The target is E2 family protein E from Bacillota, possibly a single domain of it.

Target sequence: MPLLEDDEQYLTEKGWRFEIHEEPERTLLVIKDYQLPSKFTLDMTDVLIIIPRLYPMNPLDMFWVRPEIRLKASGAYPQAADYFENYLGDRWQRFSRHYQWRPNIDSLESHLRVIQNSLERA

Starting nanobody sequence: QVQLVETGGGLVQPGGSLRLSCTASGFSISDEVMTWYRQAPGKQRELVAVIGSDGDYTNYTDSVRGRFTISRDNTKNMVYLQMNSLKPEDTAVYYCNVTNSNSWGQGTQVTVSS

In silico complex, binder last:
């Protein structure tokens, strides 16, 4: 399924490069070259967001990155980010982050803000 | 192998109740948002209820709100759907799934007939 028109407009206005990989029951959205806080081992990575078919009634939940990232200071994976899953023929680092989803309020935009805050606070 | 098995369906009169169960094996649901769906003959699969990974929120489609209750027991790797005040329009095959999945089990048939 394609992105919602408002979501695609939001991504375009923010200037992110992105890829859309459509499947019957979900869409895999890849944000390319996502800029990372300096505390991580890389300056940038790709971010995967999985969008279920009945979004926004179905929530967005978690996010994944490739290449993998660690904290520079410790060499460790961030909290709840040491699990990997296969998508698009590649291995992606999963960030298990959960929040109360509000279908009439939350969107791709609010989820991306959660992702940014999660990375800043890792 | 990763598997979700739905049980508890059956034939019931209008106004009756059923409790559906979803048993996961081969993976843990404790980190997953879980969803019940239903599909009536000739219709697209629709969302019924959603529950957050630790039960921190639930949502329902309008037609079942107040009548159906989703719950989970992560220690048993199970999700439930309590269906009260059943109506003929609730007749469907009911499926559970992780929100991010692209594969489906066989579901469980619920038939509400007068």
């Amino acid at each position: 399924m394609p992105l919602l028109e408002d979501d695609e407009q939001y991504l375009t206005e923010k200037g992110w490069r992105f890829e859309i990989h459509e499947e019957p029951e979900r869409t895999l959205l890849v944000i390319k070259d996502y800029q990372l806080p300096s505390k991580f081992t890389l300056d940038m990575t790709d971010v995967l967001i999985i969008i279920p078919r009945l979004y926004p009634m179905n929530p967005l939940d978690m996010f994944w990155v490739r290449p993998e990232i660690r904290l520079k200071a410790s060499g460790a994976y961030p909290q709840a980010a040491d699990y990997f899953e296969n998508y698009l023929g590649d291995r992606w680092q999963r960030f298990s982050r959960h929040y109360q989803w509000r279908p009439n309020i939350d969107s791709l935009e609010s989820h991306l803000r959660v992702i940014q805050n999660s990375l800043e606070r890792a | 192998q990763v598997q979700l098995v739905e049980t508890g369906g059956g034939l019931v009169q209008p106004g009756g109740s059923l409790r559906l169960s979803c048993t996961a094996s081969g993976f843990s649901i404790s980190d997953e948002v879980m969803t019940w769906y239903r599909q009536a003959p000739g219709k697209q699969r629709e969302l019924v209820a959603v529950i957050g990974s630790d039960g921190d929120y639930t949502n329902y489609t309008d037609s079942v709100r107040g009548r159906f209750t989703i719950s989970r027991d992560n220690t048993k790797n199970m999700v439930y759907l309590q269906m009260n005040s059943l109506k003929p329009e609730d007749t469907a095959v009911y499926y559970c799934n992780v929100t991010n999945s692209n594969s489906w089990g066989q579901g469980t048939q619920v038939t509400v007939s007068s």

Every structure and binding outcome here is computed, not measured.

The first trial changes the binder's D to E at position 31, S to V at 53, S to E at 101 and N to F at 102, numbering sequentially along each chain. D31 forms a salt bridge with target R94 and hydrogen bonds with S96 and H98. Binder S53 rests on target H98, S101 grazes target E25, and N102 hydrogen-bonds to target E23 while lying against R26. The predicted effect is much weaker binding than the start, which remains the reference, meaning the best design so far. No reliable pose emerges to show why.

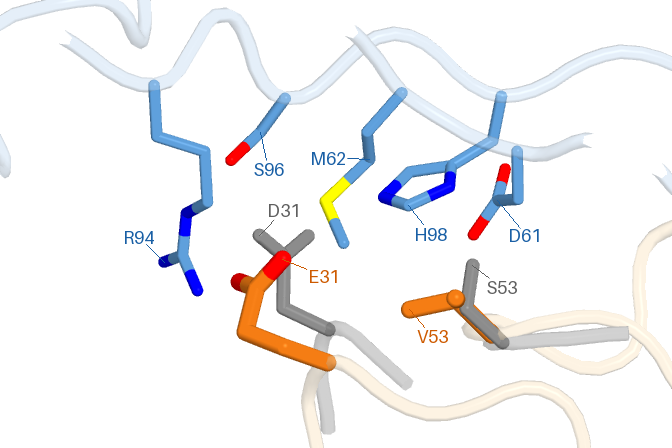
D to E at 31 and S to V at 53, with old side chains gray, new ones orange, and target residues including R94 and H98 blue. Here and below, any dashes link polar atoms that lie close in one sampled model; only those that persist from model to model count as bonds in the text.

The second trial substitutes D to H at position 31, S to R at 53 and Y to L at 57. D31 and S53 meet the target around H98, while binder Y57 lies against target Q100 and W101. The prediction is a large affinity loss. The pose is uncertain, but removing an acid and adding a base near target R94 may be unfavorable.

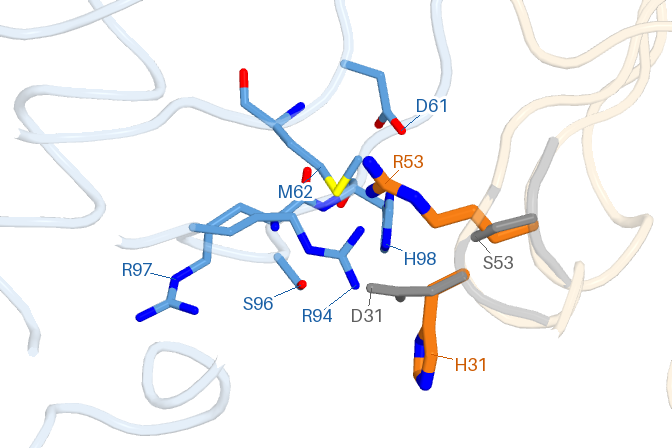
D to H at 31 and S to R at 53, overlaid on the reference pose near target R94 and H98.

Next come V to L at position 33, T to I at 35 and S to G at 53. V33 sits against target P59 and D61, T35 hydrogen-bonds to target N58, and S53 touches target H98. Introduced into the reference, these produce a loss in predicted binding. L33 keeps the same partners, but I35 cannot form the side-chain hydrogen bond and G53 loses steady contact. Binder R45 also loses its backbone bond to target R53, so several small losses may add up.

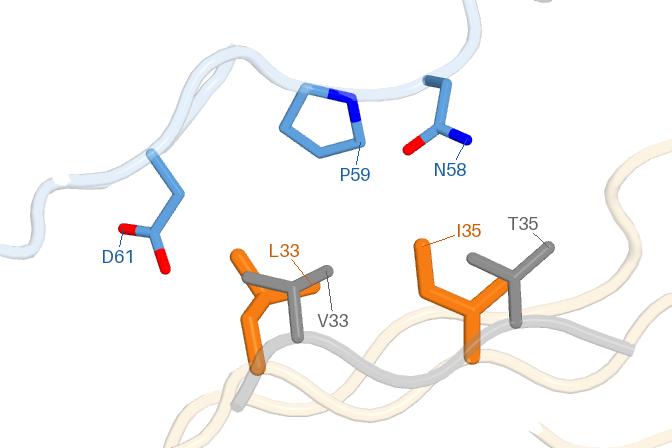
V to L at 33 and T to I at 35, beside target N58, P59 and D61.

The fourth trial pairs Y to I at position 57 with T to M at 99. Y57 covers target Q100 and W101, and T99, in the binder's CDR3 loop, nestles against target P52, N58 and P59. The calculation flags a possible large loss of affinity. It gives no dependable pose; methionine may be too long here, or the ring at 57 may be missed.

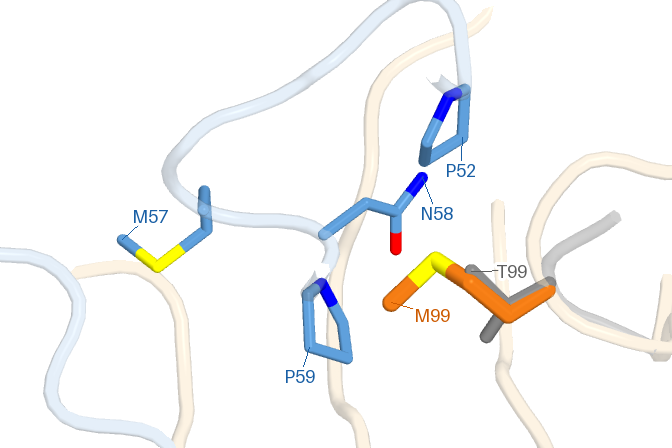
T to M at 99, overlaid on the reference pose near target P52, N58 and P59.

The fifth trial changes CDR1 with D to S at position 31 and V to A at 33, where the old residues pair with target R94 and rest on target P59 and D61, respectively. The modelled complex seems far more loosely bound. Its pose is unresolved, though shortening both side chains plausibly leaves too little contact surface.

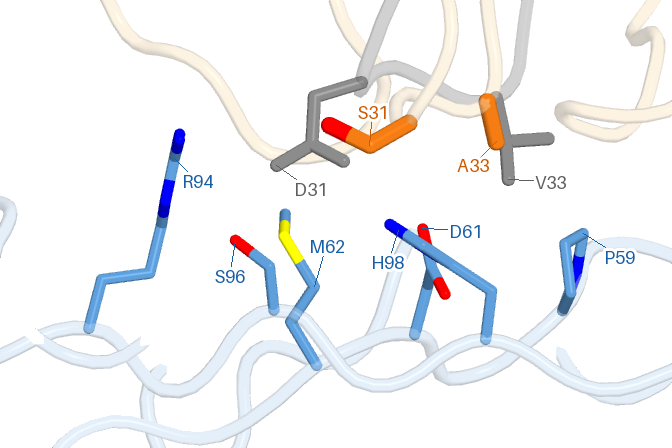
D to S at 31 and V to A at 33, near target P59, D61 and R94.

The sixth trial combines T to A at position 35 with S to G at 53, replacing partners of target N58 and H98. This variant is expected to lose affinity. Neither new residue holds a steady contact. Binder Y57 gains contacts with target M57 and P59, but framework R45 loses its bonds to target E25 and R53, suggesting that trimming these side chains affects distant parts of the interface.

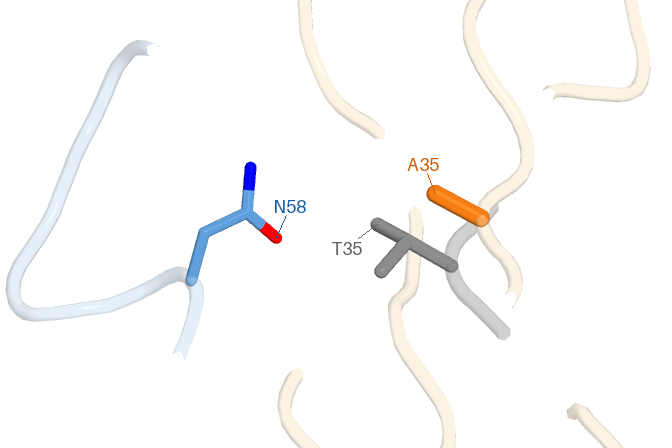
T to A at 35, beside target N58.

The seventh trial makes Y to F at position 57, against target Q100 and W101, and T to D at 99, against target P52, N58 and P59. The likely effect, as modelled, is that binding gets much weaker. No trustworthy pose results. Burying a charge beside prolines could be costly, but the missing tyrosine hydroxyl is not tested separately.

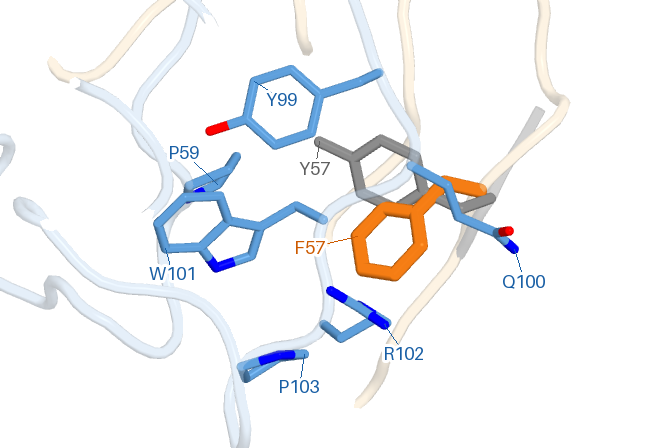
Y to F at 57, overlaid on the reference pose near target Q100 and W101.

The eighth trial introduces D to P at position 31, V to T at 33 and T to S at 99. D31 supplies the salt bridge to target R94, while V33 and T99 both lean on target P59. Predicted affinity falls sharply. P31 makes a backbone hydrogen bond with target H98, T33 bonds to target D61, and S99 bonds to target N58. However, the salt bridge disappears, as does binder T35's bond to target N58. The new polar contacts may not repay the cost of displacing water.

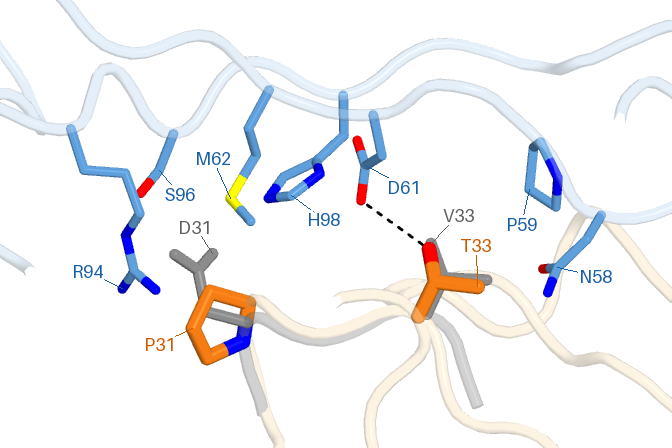
D to P at 31 and V to T at 33, near target P59, D61 and H98.

The ninth trial takes D to P at position 31 with Y to W at 57. D31 engages target R94, S96 and H98, and binder Y57 lies along target Q100 and W101. Together they produce a gain in predicted binding, and this variant becomes the reference. P31 only brushes the target. W57 keeps the tyrosine's partners, reaches target P59 and hydrogen-bonds to the backbone of target Y99. The broader ring and its NH donor offer a plausible explanation, although neither substitution is isolated. The salt bridge at 31 is evidently dispensable in this setting.

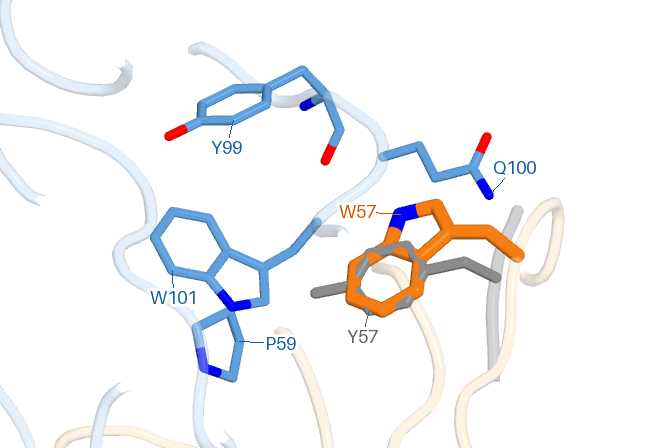
Y to W at 57, among target P59, Y99, Q100 and W101.

The tenth trial substitutes S to R at position 53, which touches target H98, and T to E at 99, which meets target P52, N58 and P59. The prediction points to a possible steep drop in affinity. The binder cannot be placed reliably; long, charged side chains may fit poorly where small, neutral ones sat.

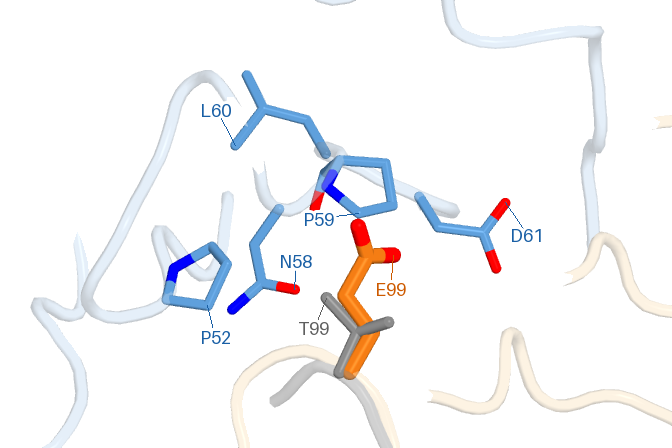
T to E at 99, overlaid on the reference pose near target P52, P59 and D61.

The eleventh trial makes V to I at position 33, N to T at 100 and S to K at 101. V33 contacts target P59 and D61, N100 touches target I50 and has a backbone bond to R26, and binder S101 skims target E25. The modelled complex seems more tightly bound, and all three substitutions enter the reference. I33 keeps the valine's partners, T100 retains the backbone bond and rests on target W64, and K101 forms a salt bridge with target E85. Binder T99 trades target N58 and P59 for R26. Added nonpolar surface and the charge pair may both contribute.

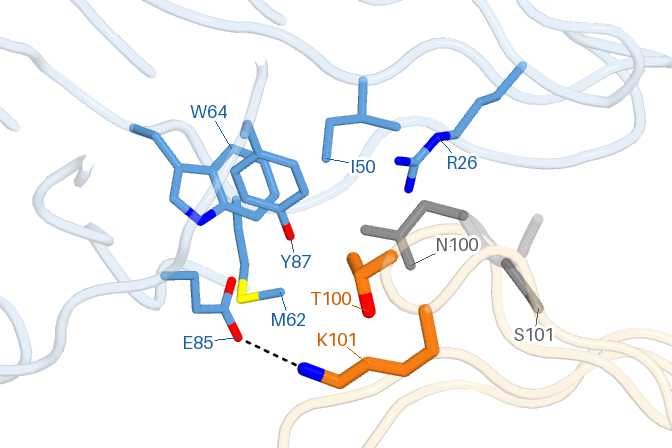
N to T at 100 and S to K at 101, near target R26, W64 and E85.

The twelfth trial tests S to Q at position 53, T to K at 100 and N to G at 102. S53 now only grazes target H98, T100 meets target R26 and W64, and N102 engages target E23 and R26. The variant is expected to lose much of its affinity. No clear pose is available, but glycine cannot reproduce the asparagine's side-chain contacts, and lysine may be repelled by target R26.

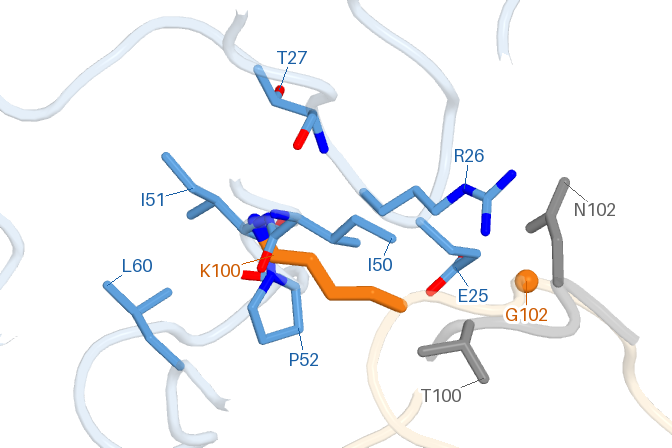
T to K at 100 and N to G at 102, overlaid on the reference pose near target R26 and I50.

The thirteenth trial brings E to S at position 32, S to A at 53, T to S at 99 and K to G at 101. E32 sits near the like-charged target E85, with which binder K101 pairs. S53 brushes target H98, and T99 contacts target R26 and P52. The predicted effect is stronger binding, and all four substitutions are carried forward. A53 settles against target H98, while S32, S99 and G101 make only glancing contacts. Binder P31 now rests on target M62 and forms backbone bonds with S96 and H98. Relieved repulsion and a closer CDR1 fit may outweigh losing the salt bridge and binder T35's bond to target N58.

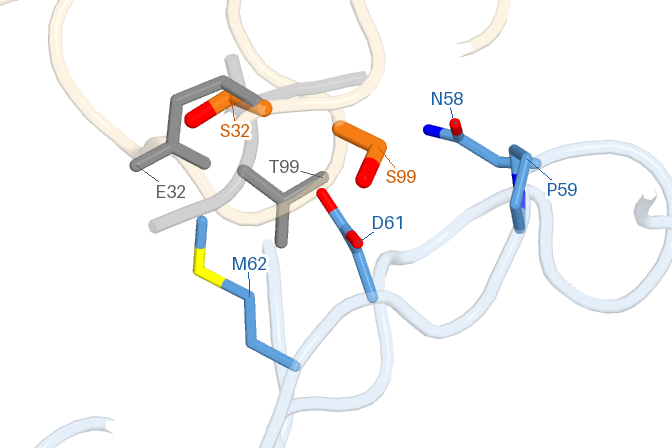
T to S at 99 and E to S at 32 near target P59, D61 and M62, with the old binder overlaid on the new pose.

The fourteenth trial changes P to T at position 31, T to D at 35, V to L at 50 and N to G at 59. P31 holds target M62, S96 and H98, while the other three respectively graze target N58, rest on target P59 and touch target P103. Introduced into the reference, they produce a large loss in computed binding. Without a credible pose, the contacts cannot explain it.

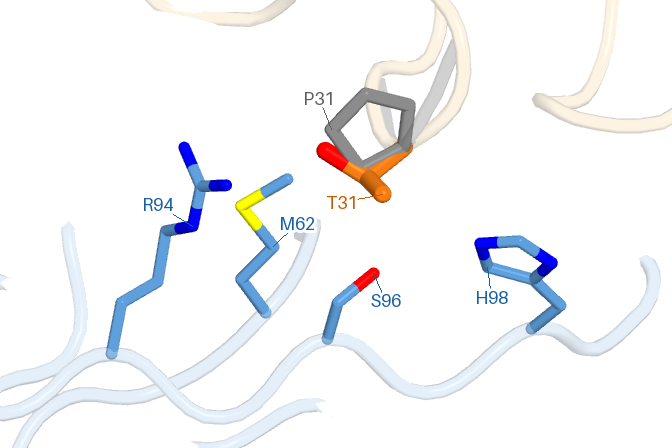
P to T at 31, overlaid on the reference pose near target M62, S96 and H98.

The fifteenth trial makes I to K at position 33, S to V at 99 and N to Y at 102. I33 lies against target P59 and D61, which S99 touches lightly, and N102 engages target E23 and R26. The calculation flags a possible major affinity loss. Yet K33 adds a salt bridge with target D61 and a bond to the backbone of L60, V99 presses on target P59 and D61, and Y102 bonds to target E85. The cost of burying lysine, or of giving up target E23 and R26, may exceed these gains.

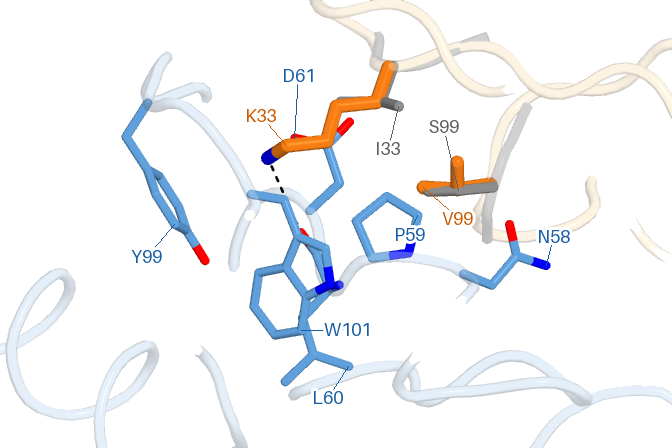
I to K at 33 and S to V at 99, beside target P59, L60 and D61.

The sixteenth trial substitutes S to K at position 30, P to G at 31, A to T at 53 and D to L at 54. All the old residues meet target H98: S30 faintly, P31 through a backbone bond, A53 by packing and D54 through a hydrogen bond. The modelled complex seems much more loosely bound. The pose shifts and none of the new residues keeps steady contact, suggesting that this cluster helps position the binder.

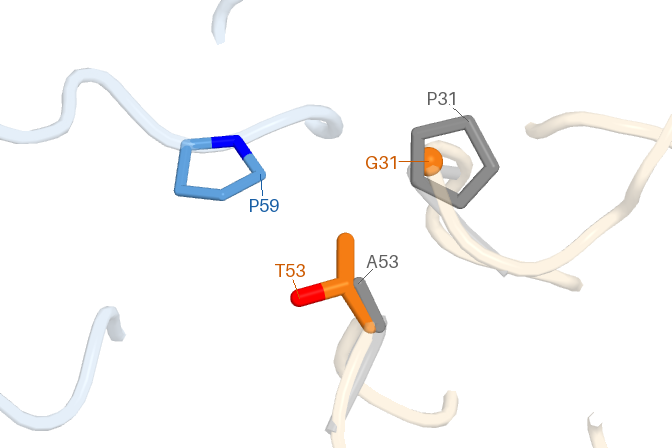
P to G at 31 and A to T at 53 with target P59, the old binder overlaid on the new pose.

The seventeenth trial introduces I to Y at position 33, V to Y at 50, W to Y at 57 and N to L at 59. I33 and V50 rest on target P59, W57 spans target Y99 to W101, and binder N59 touches target P103. This variant is predicted to lose affinity heavily. Y33 and Y50 bond to the target backbone at Y99 and W101, respectively, and binder L59 keeps its partner. However, Y57 lacks the tryptophan's hydrogen bond, P31 loses target M62 and S96, and D54 loses its bond to target H98. The added rings may crowd the interface and lever those contacts apart.

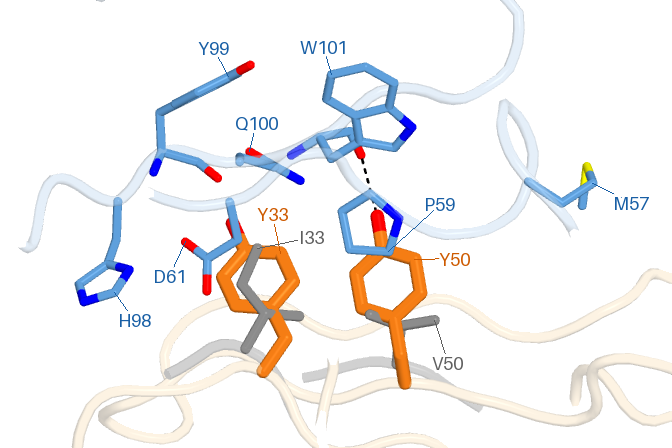
I to Y at 33 and V to Y at 50, near target P59, Y99 and W101.

The best design is the one from the thirteenth trial, with a confidently modelled interface and far stronger predicted binding than the start. It carries the new residues P31, S32, I33, A53, W57, S99, T100 and G101.

Final sequence: QVQLVETGGGLVQPGGSLRLSCTASGFSISPSIMTWYRQAPGKQRELVAVIGADGDWTNYTDSVRGRFTISRDNTKNMVYLQMNSLKPEDTAVYYCNVSTGNSWGQGTQVTVSS

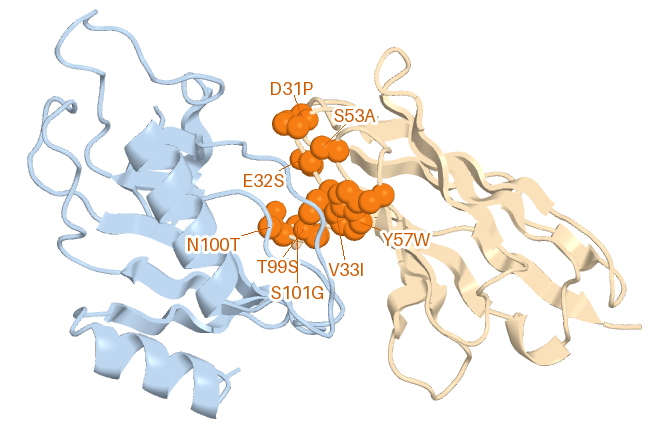
The final complex, with the target pale blue, the binder pale orange and side chains that differ from the start as orange spheres.

Because the substitutions come in groups, preferences at single positions remain inferences. The predictions favor moderate nonpolar side chains, binder I33 and V50, over target P59, and a broad ring with a hydrogen-bond donor, W57, along target Y99 to W101. Around target H98 they favor a rigid P31, a small A53 and a hydrogen-bonding D54. In CDR3 they favor a small neutral residue at 99, a compact T100 against target R26 and I50, and a polar N102 bonded to target E23. A neutral residue at binder position 32 may avoid repulsion from target E85. The binder's framework residues Y37, R45 and L47, never varied, complete the interface against target E25, R53, L54, M57 and N58.

The predictions disfavor combinations that put charge or bulk at 99, long side chains or glycine at 53, or larger residues at 50, as well as those that replace binder T35 or N102. Overall, they favor a close fit around target P59 and H98 over extra hydrogen bonds or salt bridges gained at the expense of existing contacts.